The target is a bacterial DinB-like domain-containing protein.

Target sequence: MTALSPSTLTTRPGADEFAPYYARYIDQVPDGDVLEMLEGQLAETVALMDRFGEAGSLHRYAEGKWSVKDVLGHLADAERVFCYRAMAAARGETGSLPAFDENAWVANANFDARSLASLLGEMTAVRRATLALFRSMTEAELARRVVANNVPVSARALVWIVAGHERHHQGILRERYF

Starting minibinder: EELTEEELELIEEAFEEFEGDLDEDDDEDGDAPEAQIPYLLRQLKKAIKAGKPGSAAAKAIMRQLAMILKMRRAKQAQ

A model of the two together, with the target as the first chain:
């Protein structure tokens, strides 16, 4: 038997594996191998940032909205949170995990003060760690649940949430920031 | 499993509270429970308009709304 199993992950979470709110992210992910999609999505995010460039990455489409750099930094932050929940589920965590206040985190991060290259380097490193974790999970581990945000969620659902959350923000960048 | 009368009233009050906001899509993330309320109300409104208020999906949305709204009320009472 090879160390590559499971090298693909195509089975979507059932509706009972996540709170209804997160359908907004999961529903944006097409059927297919979600691990392969996560690799391709990083390349798409890098290409989007290249189109903005350093100066364009400070753009906000309206007063009070995030800059492009804020969106990118938030993507890395959120991926870490979702991956921590997935890891905790796989590890059999029995405690309840907190929500995070993404607006407060972005406000305190000052992402505009960082170079776009630095933020992309962080996002790339985060994605590599994410994929290493997700590829290590057995079917039994993917089915395990943790209580996060007061509701149970499976590690499987969190894999799809990471993919869909990035797709959600890629859509916003394409539709509102150009 | 079944929503209580109190829980249904909380959801009705939330519809009134967010009335104007429910006609627009919302791009904002909402990992914090209270930030999820507008999205969940919009999805419930869509299910009602589609003639599916009793569907499993709509009931799941209502249960999540009720949980969040009860938590919010409990925090306000502290």
């Amino acid at each position: 038997m090879t160390a590559l199993s499971p090298s693909t992950l195509t089975t979507r979470p059932g509706a009972d594996e996540f709170a209804p709110y997160y359908a907004r992210y999961i529903d944006q992910v097409p059927d297919g191998d979600v691990l392969e999609m996560l690799e391709g999505q990083l390349a798409e995010t890098v290409a989007l940032m290249d189109r903005f460039g350093e100066a364009g990455s400070l753009h906000r489409y309206a007063e009070g909205k995030w800059s492009v750099k804020d969106v990118l930094g938030h993507l890395a932050d959120a991926e870490r949170v979702f991956c921590y929940r997935a890891m905790a589920a796989a590890r059999g965590e029995t405690g309840s995990l907190p929500a995070f206040d993404e607006n407060a985190w972005v406000a305190n991060a000052n992402f505009d003060a960082r170079s776009l290259a630095s933020l992309l380097g962080e996002m790339t490193a985060v994605r590599r760690a994410t994929l290493a974790l997700f590829r290590s999970m057995t079917e039994a581990e993917l089915a395990r649940r943790v209580v996060a945000n007061n509701v149970p969620v499976s590690a499987r659902a969190l894999v799809w949430i990471v993919a869909g959350h990035e797709r959600h923000h890629q859509g916003i960048l394409r539709e509102r920031y150009f | 499993e079944e929503l209580t009368e109190e829980e249904l009233e909380l959801i009705e009050e939330a519809f009134e509270e967010f009335e104007g906001d429910l006609d627009e899509d919302d791009d904002e993330d909402g990992d914090a429970p209270e930030a999820q309320i507008p999205y969940l109300l919009r999805q419930l409104k869509k299910a009602i308009k589609a003639g599916k208020p009793g569907s499993a999906a709509a009931k799941a949305i209502m249960r999540q709304l009720a949980m969040i709204l009860k938590m919010r009320r409990a925090k306000q009472a502290q």

Nothing here is measured in a lab: every structure is computed, and each effect is judged from a prediction of the interface.

## Design 1: positions 33 and 39

Provided the binder carries Pro33 to Gln and Tyr39 to Phe, its hold on the target is predicted to loosen. In helix 2, Gln33 stays against target Asn149 and adds a hydrogen bond to its backbone, while Phe39 still rests on target Tyr21 and Arg24. These contacts don't explain the drop, though losing proline's rigidity might contribute.

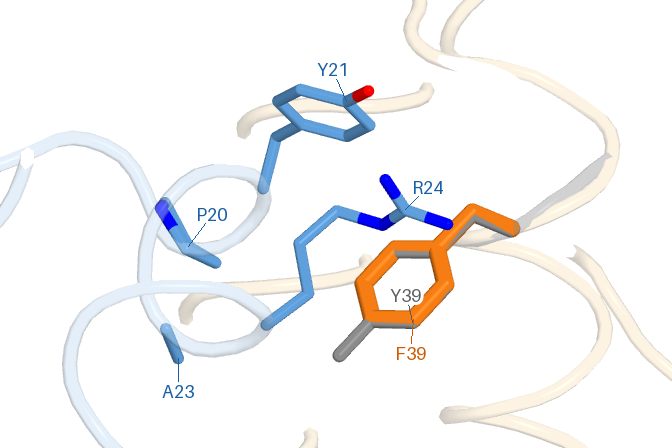
Tyr39 to Phe near target Tyr21 and Arg24, with the old side chain gray, the new one orange and target residues blue. Here and below, any dashes link polar atoms that lie close in one sampled model; the description keeps to bonds found in a majority of the models.

## Design 2: positions 28, 36 and 40

Glu28 to Asp, Gln36 to Ile and Leu40 to Val yield a binder expected to grip far less firmly than the best design so far. It cannot be placed reliably on the target. Shortening the loop's Glu28 could break its salt bridge to target Lys65. The other mutations put beta-branched residues, which helices tend to disfavor, where helix 2 meets target Tyr21.

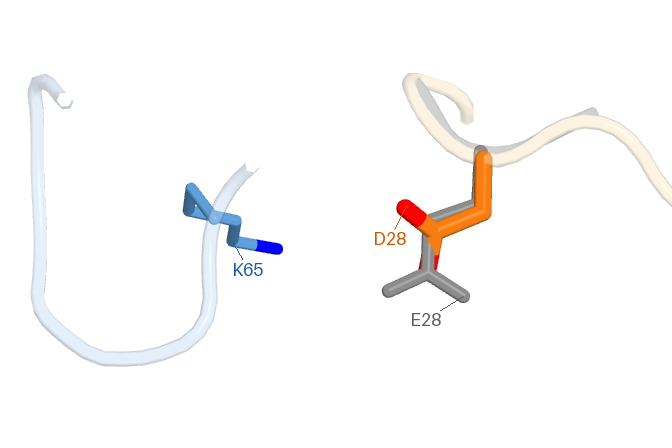
Glu28 to Asp beside target Lys65.

## Design 3: positions 40 and 64

For the variant with Leu40 to Tyr and Gln64 to Gly, we'd expect binding on par with the best design so far. Tyr40 keeps leucine's contacts with target Pro20 and Tyr21 and adds a hydrogen bond to the latter's backbone. In helix 3, Gly64 gives up glutamine's contact with target Pro20. A gain and a loss may cancel, or both may matter little, and neither mutation is kept.

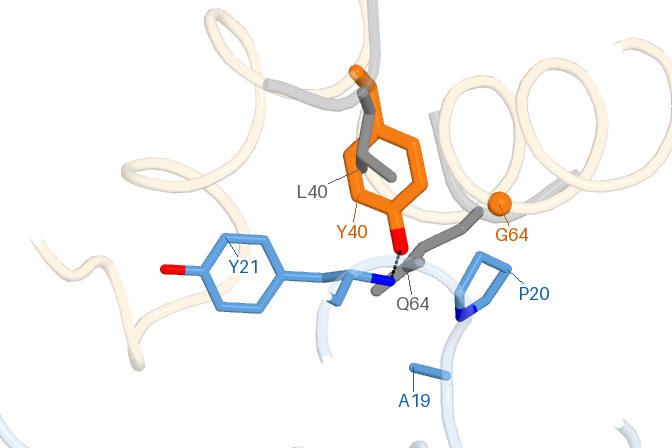
Leu40 to Tyr and Gln64 to Gly near target Ala19, Pro20 and Tyr21.

## Design 4: positions 36, 61 and 71

With Gln36 to Glu, Ile61 to Met and Met71 to Leu, the variant is modelled as a worse binder. All three keep their respective target partners, Tyr21, Pro20 and Asn150, and Glu36 adds a hydrogen bond to target Asn149. However, binder Pro33 slips off that asparagine, and binder Asp27 loses its backbone bond to target His168. The new bond may come at the expense of the surrounding fit.

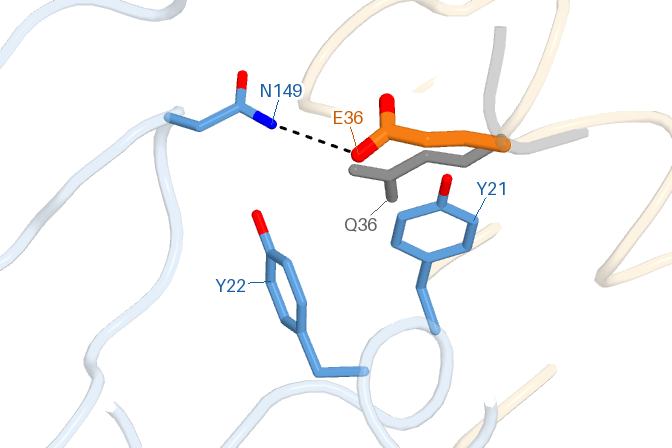
Gln36 to Glu among target Tyr21, Tyr22 and Asn149.

## Design 5: positions 27 and 60

Asp27 to Arg with Ala60 to Ile is a predicted loss for binding. The loop's Asp27 forms a salt bridge with target Arg176. Arginine pairs with target Glu175 instead, but brings its positive charge close to Arg176. That repulsion plausibly outweighs the fuller contact Ile60 makes with target Pro20.

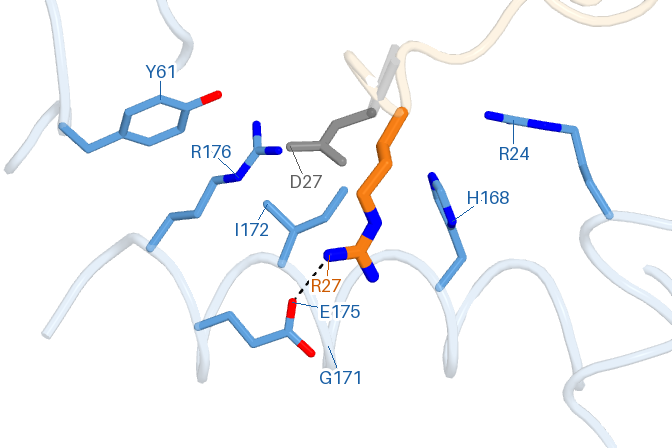
Asp27 to Arg near target His168, Ile172, Glu175 and Arg176.

## Design 6: positions 27, 33 and 60

The variant with Asp27 to Tyr, Pro33 to Thr and Ala60 to Leu is predicted to bind much less strongly. Tyr27 hydrogen-bonds to target Glu175 but cannot replace the salt bridge to Arg176. Thr33 trades packing against target Asn149 for a hydrogen bond, and Leu60 only grazes the target. Both replacements of Asp27 remove its negative charge, which suggests the charge matters, although neither is tested alone.

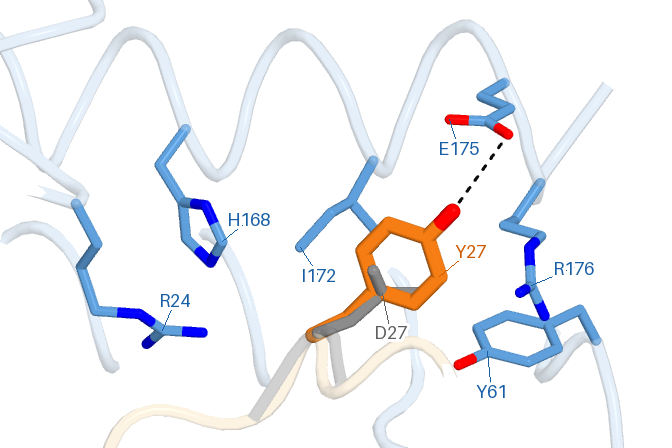
Asp27 to Tyr near target Ile172, Glu175 and Arg176.

## Design 7: positions 29, 36 and 71

With Asp29 to Val, Gln36 to Leu and Met71 to Asn present, the computed hold loosens sharply. No dependable binding arrangement emerges. The loop's Asp29 normally hydrogen-bonds to target Tyr25, His74, His165 and His169, which valine's side chain cannot do. That makes it the leading suspect, but the mutations facing target Tyr21 and Asn150 could also contribute.

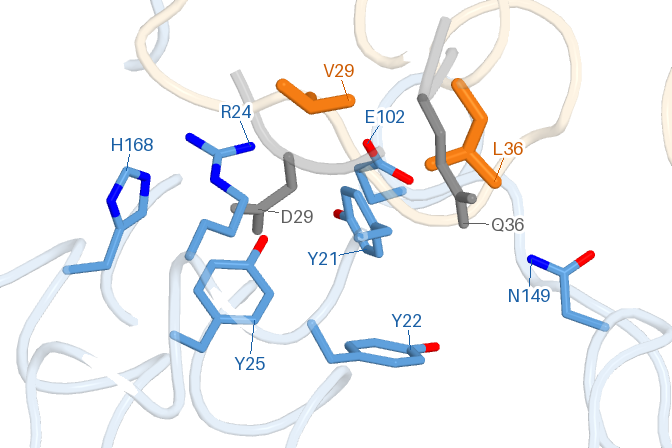
Asp29 to Val and Gln36 to Leu near target Tyr21, Tyr25 and Glu102.

## Design 8: positions 26 and 31

Asp26 to Met and Asp31 to Asn give a binder predicted to grip far less firmly. In the loop, Met26 preserves the backbone hydrogen bond to target Arg24. Asn31 is nearly aspartate's shape but neutral, and it loses the salt bridge to target Arg85 and the hydrogen bonds to target Tyr22 and the Phe100 backbone. The pocket appears to need a carboxylate.

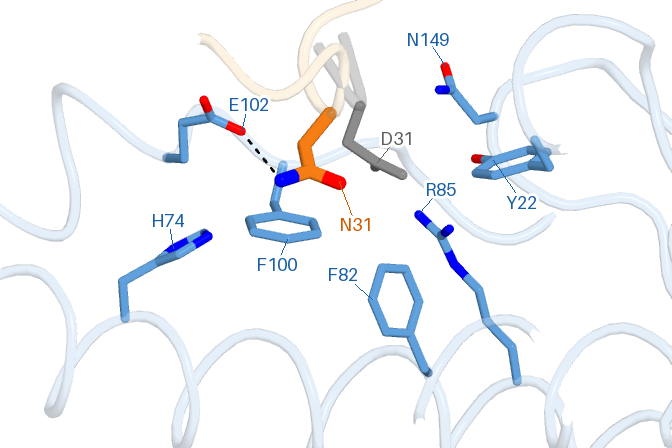
Asp31 to Asn among target Tyr22, Arg85, Phe100 and Glu102.

## Design 9: positions 60 and 61

For Ala60 to Gln with Ile61 to Gln, we'd expect weaker binding than the best design so far. Ile61 in helix 3 sits against target Pro20, whereas both glutamines merely brush it. A polar amide is probably a poor substitute for a hydrocarbon against proline's nonpolar ring.

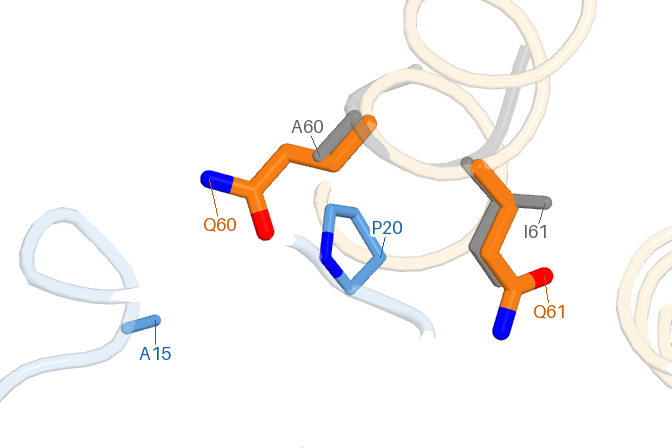
Ala60 to Gln and Ile61 to Gln near target Ala15 and Pro20.

## Design 10: positions 36 and 61

Carrying Gln36 to Arg and Ile61 to Met, the variant is a far worse binder in the prediction. Arg36 keeps target Tyr21 and adds a hydrogen bond to Tyr22, but Met61 hardly reaches target Pro20. Binder Leu40 and Met71 also lose their target contacts, so the long arginine may be nudging the helices away.

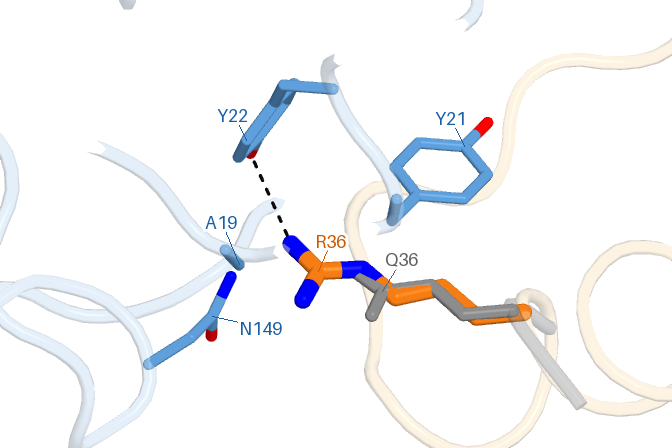
Gln36 to Arg near target Tyr21, Tyr22 and Asn149.

## Design 11: positions 31, 36 and 71

Together, Asp31 to Tyr, Gln36 to Lys and Met71 to Gln are a large predicted loss for binding. Tyr31 nestles among target aromatics, including Tyr22, Phe82 and Phe100, but forfeits the salt bridge to Arg85. Lys36 still meets target Tyr21, while Gln71 only skims target Asn150. As with asparagine, the missing charge at position 31 is a likely cause, and added bulk does not seem to compensate.

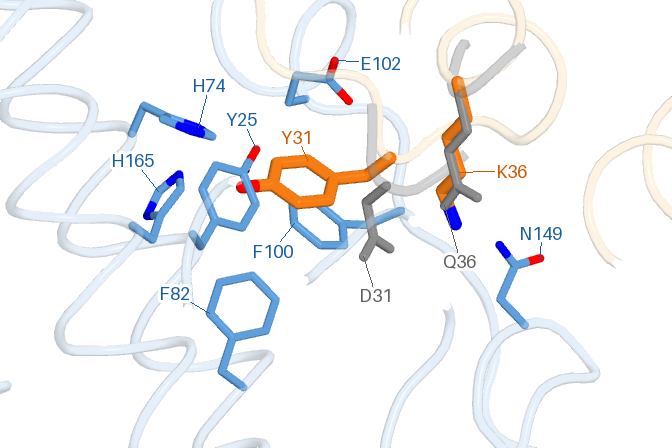
Asp31 to Tyr and Gln36 to Lys, with target Tyr25, Phe82, Phe100 and Asn149.

## Design 12: positions 30 and 32

The variant with Gly30 to Ala and Ala32 to Ile probably binds more strongly, going by the prediction. Ala30 gives up a backbone bond to target Glu102, but keeps the one to Tyr21 and now leans on that residue. Ile32 settles against target Phe100 and Asp101, where alanine made only glancing contact. The pair seems to add packing on either side of binder Asp31 while sparing its salt bridge. This becomes the best design so far, and both mutations carry forward.

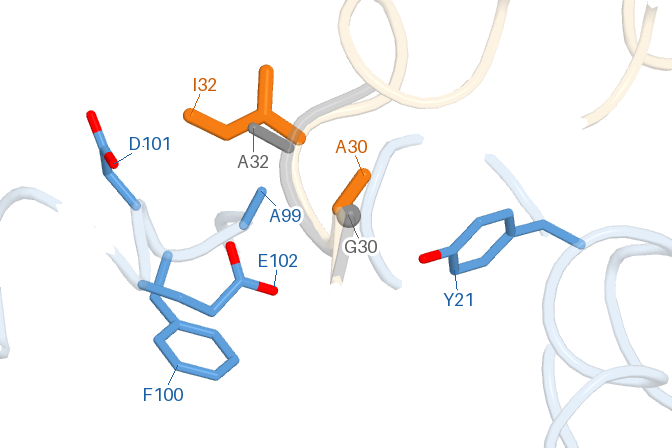
Gly30 to Ala and Ala32 to Ile beside target Tyr21, Phe100 and Asp101.

## Design 13: positions 9, 20 and 64

Provided Glu9 to Gln, Gly20 to Pro and Gln64 to Tyr are added, the binder's predicted hold tightens. Where Gln64 touched only target Pro20, the broad ring of Tyr64 also covers target Ala19 and Val151. Binder Asp25 gains a salt bridge to target Arg176, though binder Ala30 and Leu40 lose some packing.

Tyrosine's fit to this nonpolar patch is the most direct explanation. The binder's Gln9 and Pro20 make no lasting target contact, but could help indirectly, for instance if the proline stiffens the loop. All three carry forward in the best design so far.

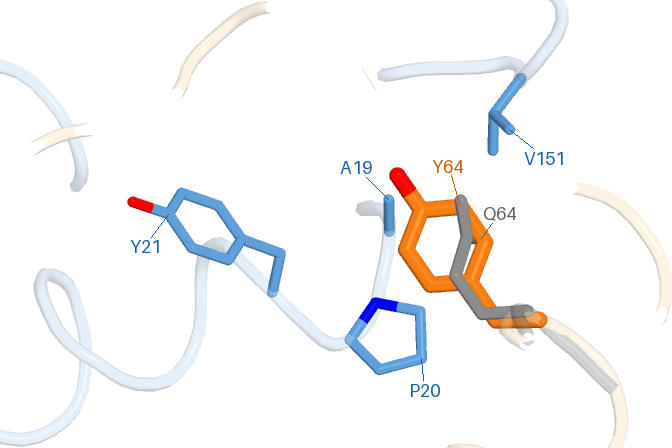
Gln64 to Tyr against target Ala19, Pro20 and Val151.

## Design 14: positions 29 and 39

Asp29 to Gln and Tyr39 to Leu yield a much less firm modelled grip than the best design so far. Gln29 keeps the hydrogen bonds to target Tyr25 and the histidines, but loses the salt bridge Asp29 now makes with target Arg24. Leu39 also loses that arginine, retaining only target Tyr21. Hydrogen bonds alone may not suffice at position 29, although the lost aromatic ring could matter as much.

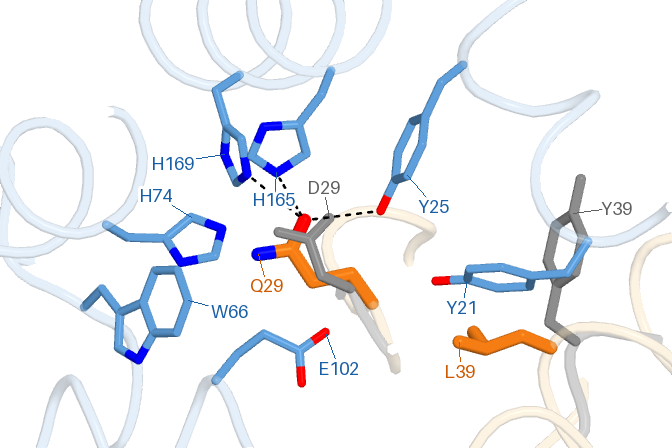
Asp29 to Gln and Tyr39 to Leu, with target Tyr21, Tyr25, His74, His165 and His169.

## Design 15: positions 33 and 67

For Pro33 to Leu with Met67 to Ile, we'd expect far weaker binding. The model finds no convincing placement, so the new contacts are unknown. Pro33 lies against target Asn149 and may set the turn from loop into helix 2. Branched isoleucine may also fail to reach target Val151 as Met67 does.

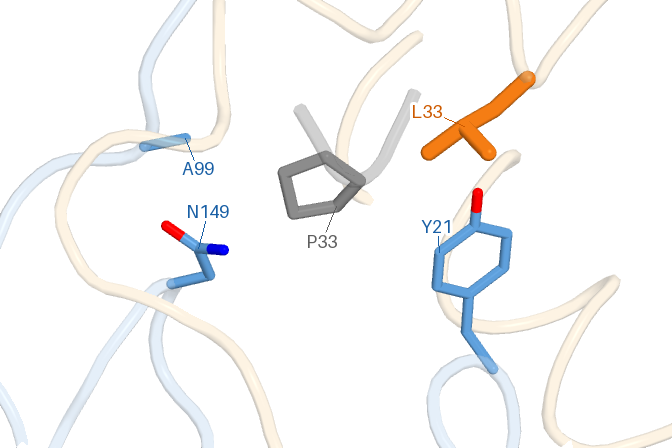
Pro33 to Leu, laid onto the earlier design's pose, near target Tyr21, Ala99 and Asn149.

## Design 16: positions 28, 39 and 64

With Glu28 to Asp, Tyr39 to Met and Tyr64 to Ile, the variant is computed to be a much worse binder. Its position on the target is again uncertain. It shortens the acid that reaches target Lys65 and removes the rings covering target Tyr21 and Pro20, and these effects cannot be separated.

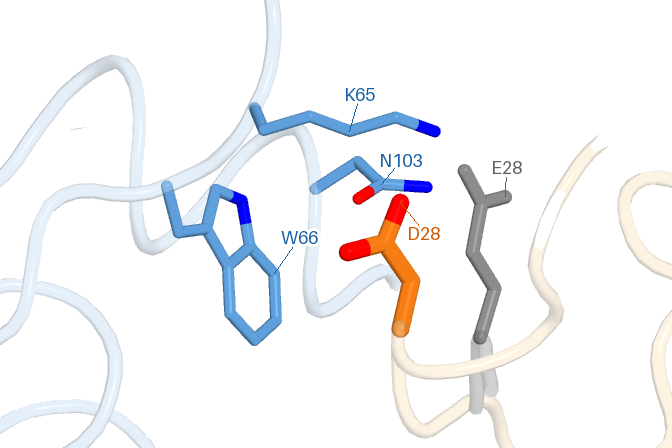
Glu28 to Asp near target Lys65, Trp66 and Asn103.

## What the predictions favor

The best overall is design 13, predicted to bind far better than the start and with a confidently modelled interface. It carries Glu9 to Gln, Gly20 to Pro, Gly30 to Ala, Ala32 to Ile and Gln64 to Tyr.

Final sequence: EELTEEELQLIEEAFEEFEPDLDEDDDEDADIPEAQIPYLLRQLKKAIKAGKPGSAAAKAIMRYLAMILKMRRAKQAQ

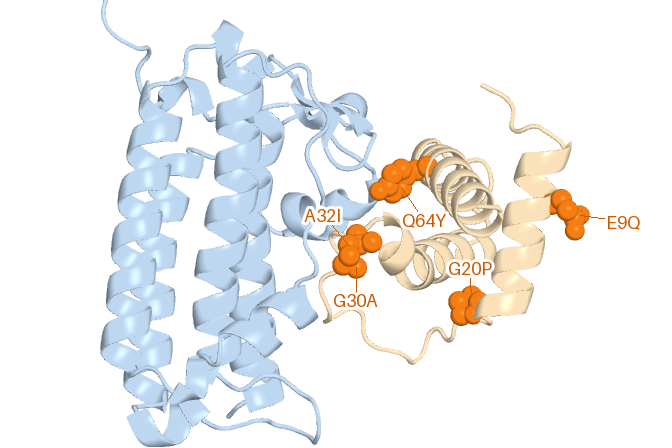
The final complex, target pale blue and binder pale orange, with side chains that differ from the start as orange spheres.

Mutations always come in groups here, so preferences at single positions are inferences. The predictions favor an acidic binder loop: Asp29 facing the target's histidines and Arg24, Asp31 paired with target Arg85, Asp25 and Asp27 with target Arg176, and Glu28 long enough to reach target Lys65.

Around that loop, they favor close packing: a small Ala30, a larger hydrophobic Ile32 against target Phe100, and Pro33 beside target Asn149. On the binder's helices, they favor Gln36 and Tyr39 at target Tyr21, an aromatic at position 64 over target Ala19, Pro20 and Val151, and Met67 and Met71 along target Val151 and Asn150.

Avoid neutralizing or reversing the charges at binder positions 27, 29 and 31, shortening Glu28, replacing Pro33, or putting polar residues at 60 and 61. Be wary, too, of judging a mutation by a new hydrogen bond, since several designs gain one and are still predicted to bind more weakly.